Reshaping a minibinder against chorismate mutase

The target is a Streptomyces chorismate mutase, an enzyme that converts chorismate to prephenate.

Target sequence: MTTTTRTRTTDDAGENGPTAARPAPGNPEVAAGRAEIDALDERIVALVRERIEVSVRVQQEKIAAGGGRVDLAREMQVLDRYRGHLGRPGTELGMVLLKLSRGRD

Starting binder, 72 residues: SNLTPKEQMEQYGKDYVDAINQDKPLAVVEAAERLKSSAAHPRPEGVTKDEAEILLLVIDSLLEDYRKRKAQ

Computed backbone of the complex, before any changes:
């Protein structure tokens, strides 16, 4: 036996009021923004794959010309570039890119 | 003899790369340790803190890669 409370005369704002301060799931603007991010991510992945392919070719050309597989100065230059543009997280990104490029043996 | 600390660090870098490329495992470990020490104990004049940090990261990354290739 659950008795009713008084009336709801004083807080009609509790039902569905105009509290559009926070968009519901499926908000068109959020969905459009996420689609833009998804498109950027596809481009980023494609560029990373292209970077790997170029890196492998360059390494093969270096080895064919009598050079070694490893280039310390080049890897430092890459990391410095990413850090300069993106800060410490950029250094981490550069490290991942270098690791991906070496793993294609 | 006449190498500055920075120039000595640079020579150790060449030694490290050479050891890796010549596939000399004991030399690789020794060269990595020597190079790290020269970059940090103390950091040479003309080498910024950021440059030394990046160098230390690359040393460890290349060592990890070398060990993975040897394990295959």
């Amino acid at each position: 036996m659950t008795t009713t409370t008084r009336t709801r005369t004083t807080d009609d704002a509790g039902e569905n009021g105009p509290t559009a301060a926070r968009p519901a799931p499926g908000n068109p603007e959020v969905a459009a923004g996420r689609a833009e991010i998804d498109a950027l991510d596809e481009r980023i992945v494609a560029l990373v794959r292209e970077r790997i392919e170029v890196s492998v070719r360059v390494q093969q050309e270096k080895i064919a010309a009598g050079g070694g597989r490893v280039d310390l100065a080049r890897e430092m230059q890459v990391l410095d570039r990413y850090r300069g543009h993106l800060g410490r997280p950029g250094t981490e990104l550069g490290m991942v890119l270098l690791k991906l490029s070496r793993g294609r043996d | 003899s006449n190498l500055t600390p920075k120039e000595q660090m640079e020579q150790y870098g060449k030694d490290y790369v050479d050891a890796i490329n010549q596939d000399k495992p004991l030399a690789v470990v020794e060269a990595a340790e020597r190079l790290k020490s020269s970059a940090a104990h103390p950091r040479p004049e003309g080498v910024t803190k950021d440059e030394a940090e990046i160098l230390l990261l690359v040393i460890d990354s290349l060592l990890e890669d070398y060990r993975k290739r040897k394990a295959q």

The target's site combines a greasy patch (V70, L72, M76, L79, M95) with charged neighbors (R69, E75, D80, R83, R88, K99, R102). The binder's first helix meets the target loop from G68 to V70, while I54, L55, V58 and L62 on its third helix cover much of the patch. All structures and binding outcomes here are computed predictions, with no experimental measurements behind them.

If N to Q at position 21 and I to M at position 54 are introduced, the binder is predicted to bind worse. Its N21 hydrogen-bonds to the backbone of target R69 and V70, whereas the longer glutamine only grazes target G68. Methionine keeps the isoleucine's partners, so the lost bonds are the likelier cause.

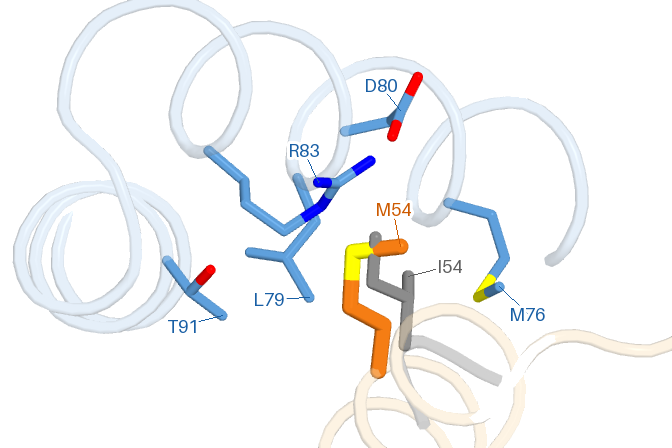
I to M at position 54 near target M76, L79 and D80, with the old side chain gray, the new one orange and target residues blue. Only one of the repeated predictions is pictured each time, with dashes for its possible hydrogen bonds; only those that persist from model to model count as bonds in the text.

With L to R at position 55 and L to W at position 62, the predicted advantage goes to the variant. The broad tryptophan ring lies against target R69, V70, E75 and R102 and adds a hydrogen bond to E75, which leucine cannot make. Arginine keeps contact with target M76. Both positions let go of target L72, but binder Y16 picks it up, and binder D65 forms a salt bridge with target R69. Both substitutions enter the best design so far.

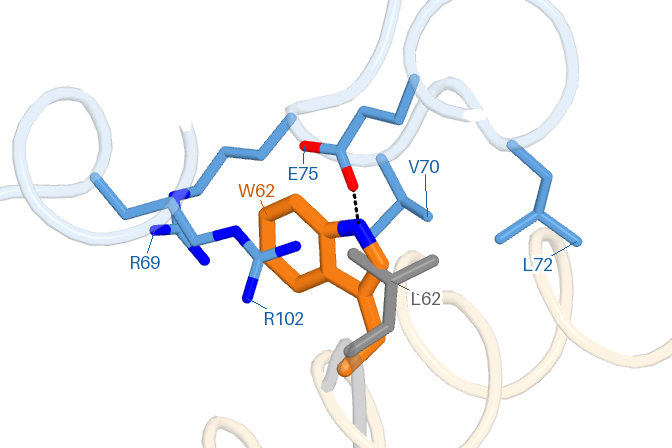
L to W at position 62 among target R69, V70, E75 and R102.

The computed effect of D to N at position 60 and D to E at position 65 is roughly neutral, and neither is kept. Position 60 has no lasting target contact either way. The longer E65 gives up the salt bridge to target R69 and just brushes target R102, suggesting that this bridge is dispensable.

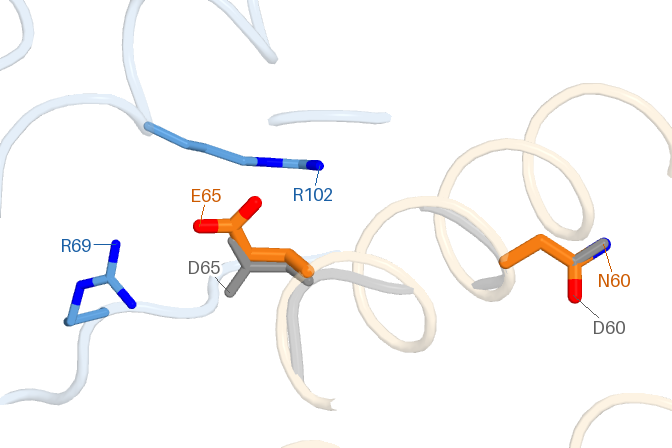
D to E at position 65 and D to N at position 60, with target R69 and R102.

The next variant has N to L at position 21, E to D at 51, E to H at 53 and R to V at 69, and its predicted affinity falls sharply. It cannot be placed reliably on the target. Leucine has no polar group for the target's loop backbone, and histidine is a poor stand-in for binder E53 in its salt bridge to target R88, but the blame cannot be divided.

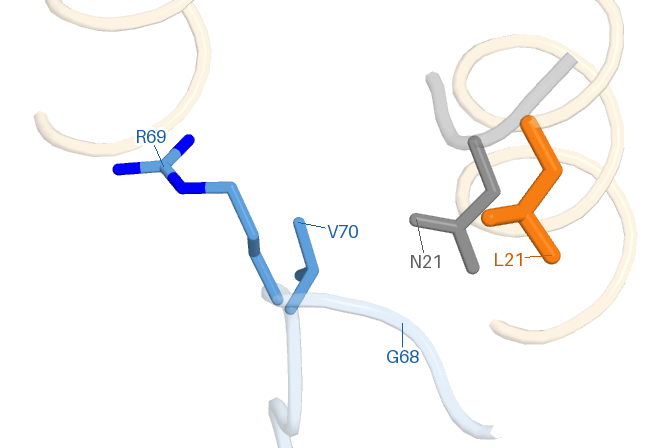
N to L at position 21, overlaid on the earlier pose beside target G68, R69 and V70.

With R to F at position 55 and E to D at position 64, the binder is expected to bind worse. Phenylalanine reaches target L72 as well as M76, but binder Y16 loses L72 and binder V58 loses M76. The shorter D64 also drops a salt bridge to target K99. A new greasy contact need not be a net gain.

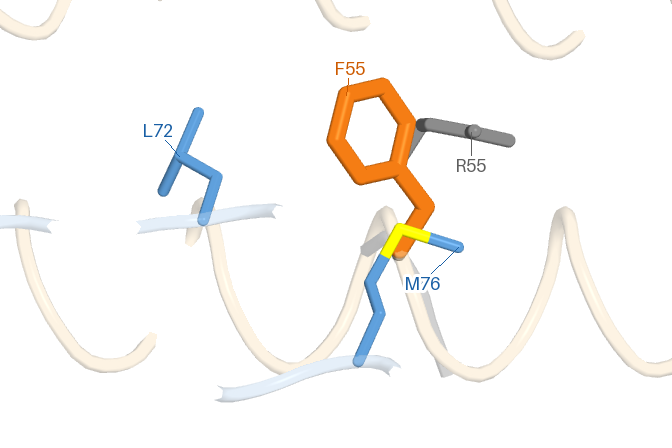
R to F at position 55 beside target L72 and M76.

Against I to A at position 20 and L to K at position 57, the best design so far holds a large predicted advantage. Alanine is too short to touch target V70 as isoleucine does, and binder V17 loses target V70 and L72. Lysine replaces light contact with target T91 and M95 with a positive charge near target R88, which probably repels it.

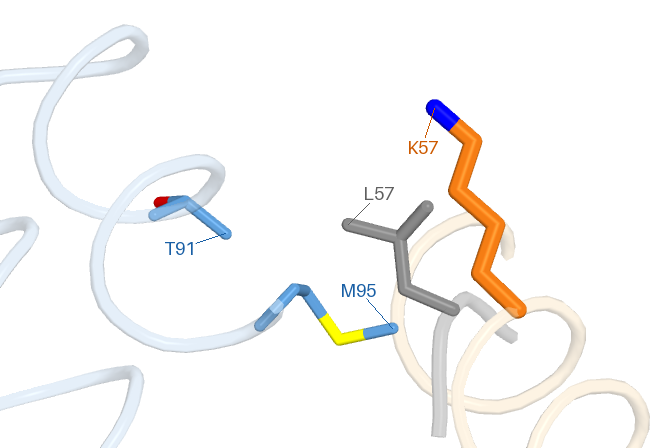
L to K at position 57 near target T91 and M95.

The modelled effect of E to D at position 53, I to K at 54, W to L at 62 and R to Y at 69 is strongly negative. Lysine gains a salt bridge to target D80 but surrenders target M76 and R83. D53 falls short of target R88, and L62 loses target R69 and E75. The whole binder shifts, so the damage may be shared.

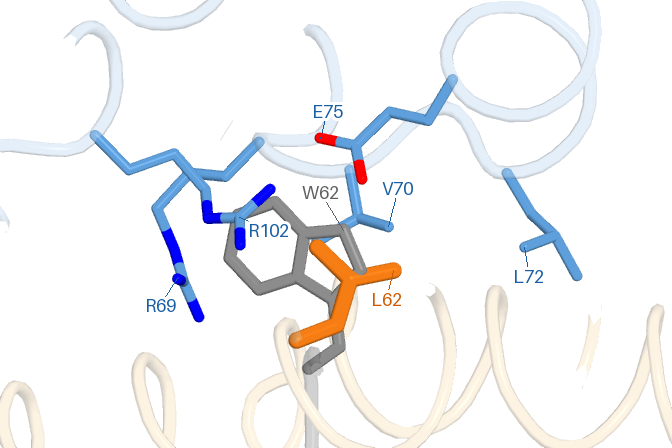
W to L at position 62 among target R69, V70, E75 and R102.

With K to E at position 49, R to M at 55, W to Y at 62 and D to E at 65, predicted affinity drops steeply. Position 49 stays clear of the target and M55 keeps target M76. Tyrosine hydrogen-bonds to target E75 and R102, and E65 pairs with R102. However, position 62 leaves target R69, binder Y16 leaves target L72, and binder S61 loses its backbone bond to target R102. These trades do not clearly explain so large a drop.

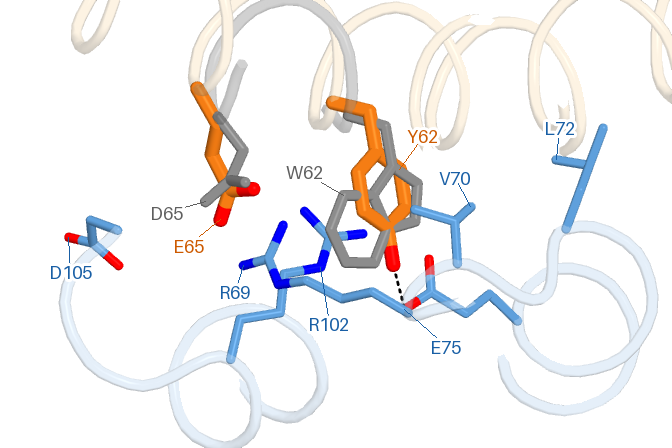
W to Y at position 62 and D to E at position 65, with target R69, E75 and R102.

If R to W at position 55 and D to W at position 65 are introduced, the binder is predicted to bind far worse. W55 still meets target M76, and W65 exchanges a salt bridge for contact with target R69 and R102. Binder Y16 and V58 both lose target L72, and V58 loses M76 too, so the bulky rings may be propping the surfaces apart.

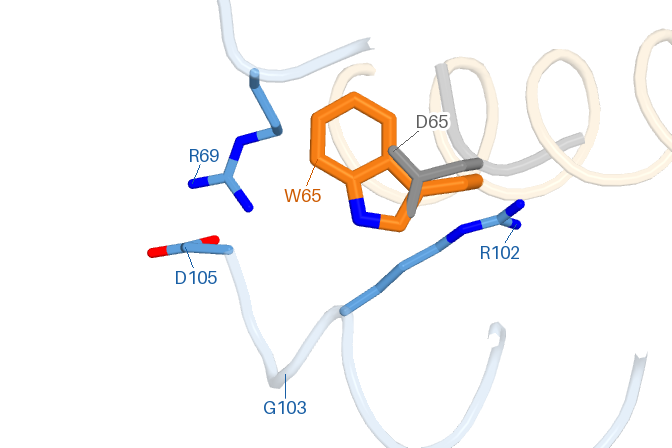
D to W at position 65 beside target R69 and R102.

Compared with I to V at position 20, L to F at 35, S to H at 61 and K to H at 68, the best design so far is far ahead in predicted binding. No dependable complex emerges. Binder S61 normally sits against target M95 and hydrogen-bonds to target R102, where histidine may not fit. Valine may also reach target V70 less well, while positions 35 and 68 have only faint contacts to lose.

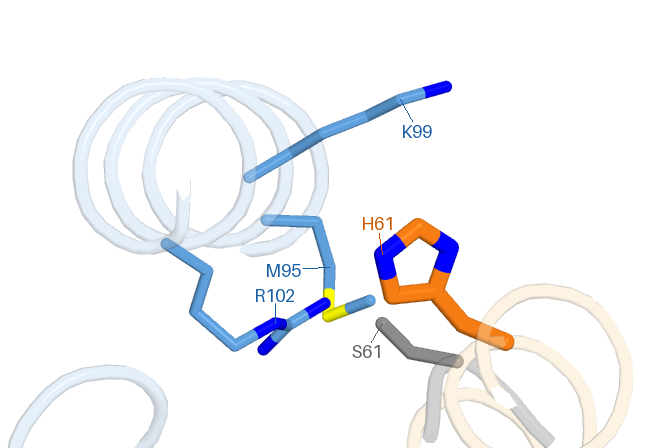
S to H at position 61 near target M95, K99 and R102.

The predicted effect of V to L at position 17, N to Q at 21, E to R at 53 and E to D at 64 is heavily negative, and the binding position becomes uncertain. Binder V17 normally fits against target V70 and L72, and the two glutamates pair with target R88 and K99. Arginine at 53 would turn attraction into repulsion, one plausible cause among several.

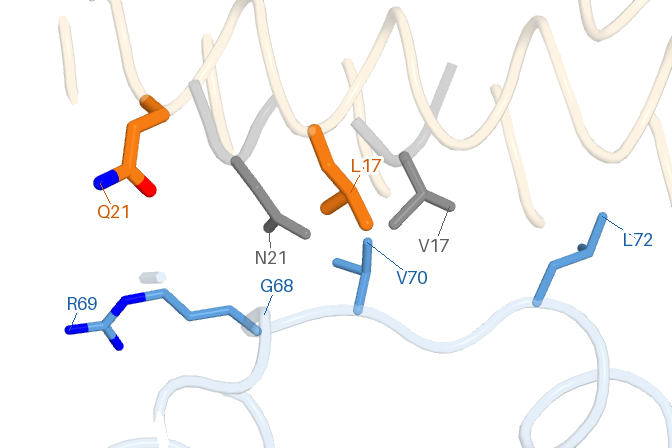
V to L at position 17 and N to Q at position 21, beside target G68, R69, V70 and L72.

After E to R at position 51 and D to S at position 65, computed affinity is much lower. R51 only skims target M76 and D80, and S65 loses the bridge to target R69. Since E65 lost that bridge harmlessly, the contacts are an incomplete explanation. Removing two negative charges near an arginine-rich site may matter more.

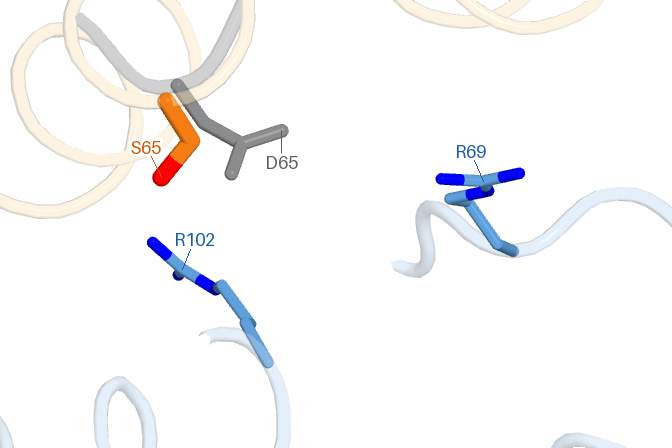
D to S at position 65 near target R69 and R102.

With E to Q at position 51 and L to Y at position 57, the binder is expected to bind far worse, and its placement is unreliable. Both original residues touch the target only lightly, E51 at M76 and L57 at T91 and M95. Tyrosine may be too large there, though the lost charge could also count.

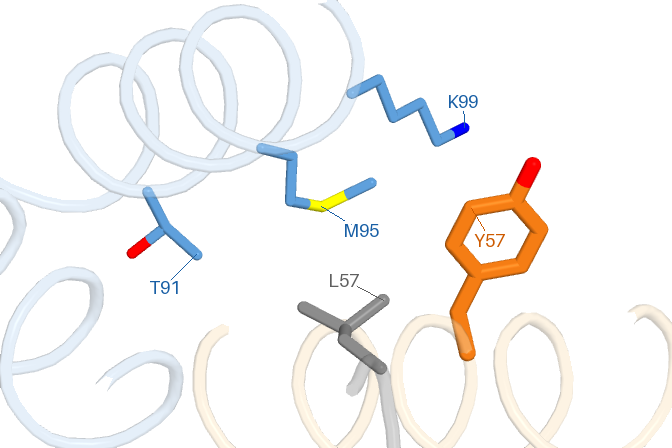
L to Y at position 57 near target T91, M95 and K99.

Against N to A at position 21, V to L at 58, E to P at 64 and R to K at 69, the predicted advantage lies heavily with the best design so far. The variant finds no convincing fit. Leucine may crowd the space binder V58 fills between target L72, E75 and M76, while proline removes the bridge to target K99 and tends to break helices.

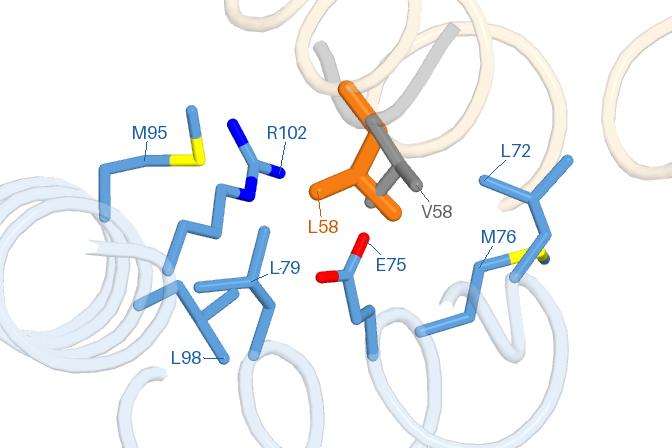
V to L at position 58 among target L72, E75, M76 and L79.

The modelled effect of V to I at position 17 and R to D at position 69 is negative. Isoleucine retains target V70 and L72. Aspartate removes the like-charge pairing of binder R69 with target R69 but finds no partner, and binder D65 switches from target R69 to R102. Relieving an apparent repulsion does not guarantee a gain, and the contacts leave the decline unexplained.

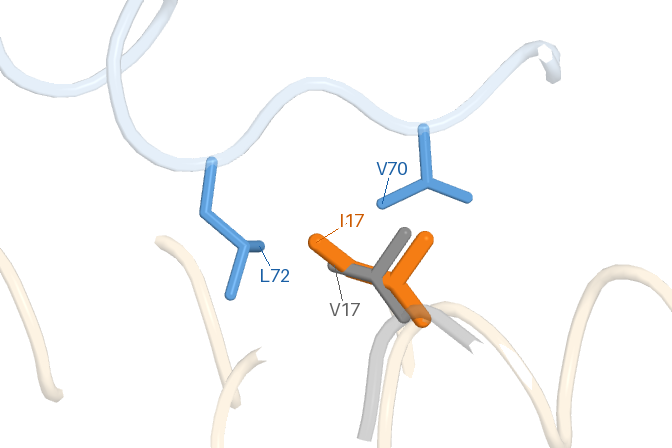
V to I at position 17 beside target V70 and L72.

With Y to H at position 12, A to K at 31, K to I at 36 and H to E at 41, predicted affinity rises. None of these positions holds a target contact before or after. Elsewhere, binder N21 regains its backbone bond to target V70 and binder V58 regains target L79, while binder Y16 leaves target L72. The effect is presumably indirect, perhaps through how the helices settle together. All four substitutions are carried forward.

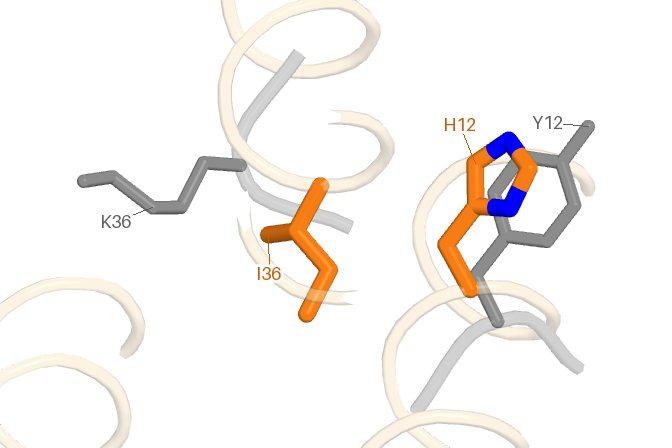
Y to H at position 12 and K to I at position 36, with no target residue close enough to show.

If I to V at position 54 and L to V at position 57 are introduced, the binder is predicted to bind much worse. The shorter V54 keeps target M76 and L79 but loses D80, while V57 gains firmer contact with target L79 and M95. Valine's poor fit to helical backbones may contribute, since the contact changes look modest.

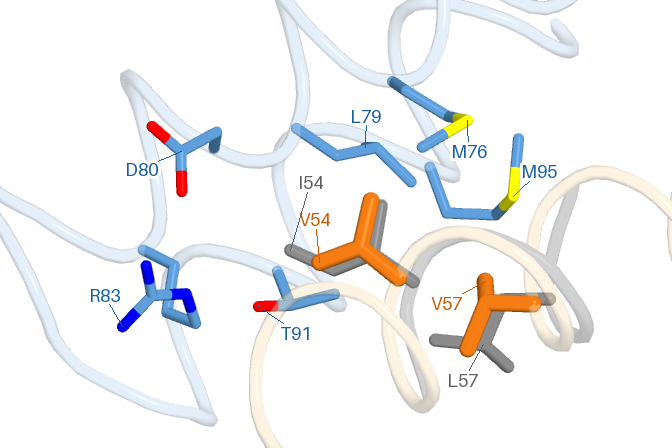
I to V at position 54 and L to V at position 57, with target M76, L79, D80 and M95.

Set against V to Y at position 17 and W to I at position 62, the best design so far has a wide predicted lead. The variant has no trustworthy placement. Tyrosine may overfill the space by target V70 and L72, and isoleucine offers neither tryptophan's broad face nor its hydrogen bond to target E75.

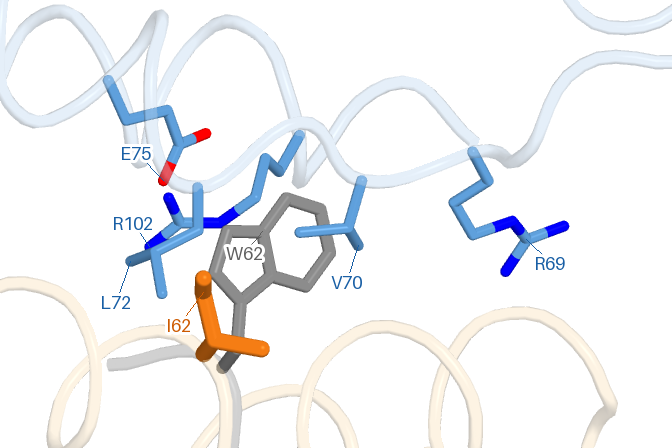
W to I at position 62 among target R69, V70, E75 and R102.

The computed effect of G to R at position 13, E to D at 53, R to Y at 55 and W to V at 62 is strongly negative, again without a reliable complex. Arginine adds bulk where glycine grazes target L72, and tyrosine puts a ring by target M76. Aspartate shortens the reach to target R88, and valine probably leaves much of the tryptophan's space empty.

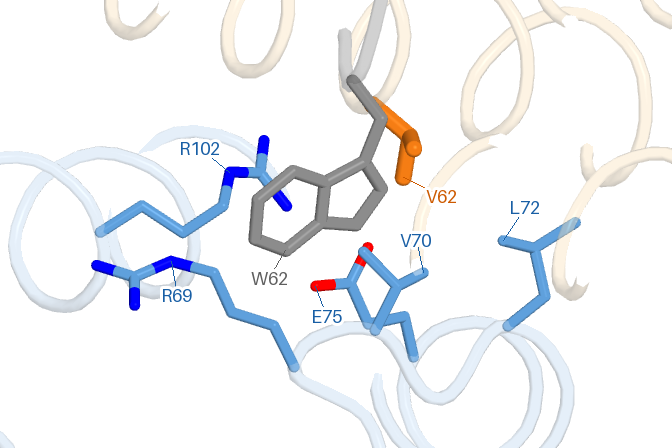
W to V at position 62 among target R69, V70, E75 and R102.

The best design overall carries H12, K31, I36, E41, R55 and W62. It is predicted to bind far better than the start, with a confidently modelled interface.

Final binder: SNLTPKEQMEQHGKDYVDAINQDKPLAVVEKAERLISSAAEPRPEGVTKDEAEIRLLVIDSWLEDYRKRKAQ

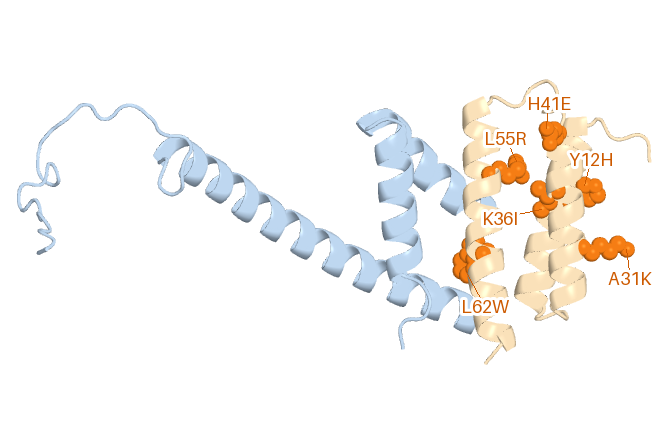
The final complex, with the target pale blue, the binder pale orange and side chains that differ from the start as orange spheres.

The predictions favor a closely fitted hydrophobic center, with binder V17 and I20 against target V70, and binder I54 and V58 over target M76 and L79. They favor tryptophan at 62, spanning target R69, V70, E75 and R102 and donating a hydrogen bond to E75, together with arginine at 55 beside target M76. Compact polar side chains suit binder positions 21 and 61, with asparagine bonding to the target's loop backbone and serine to target R102. Acidic binder residues at 50, 53 and 65 complement target R83, R88 and R69.

The predictions argue against aromatic rings at binder position 55, smaller replacements for I20, I54 or W62, extra bulk at 17, 58 or 61, and positive charges facing target R88. Because these substitutions all came in combinations, each warning is an inference. Positions away from the interface are also worth exploring, since they can improve predicted binding without touching the target.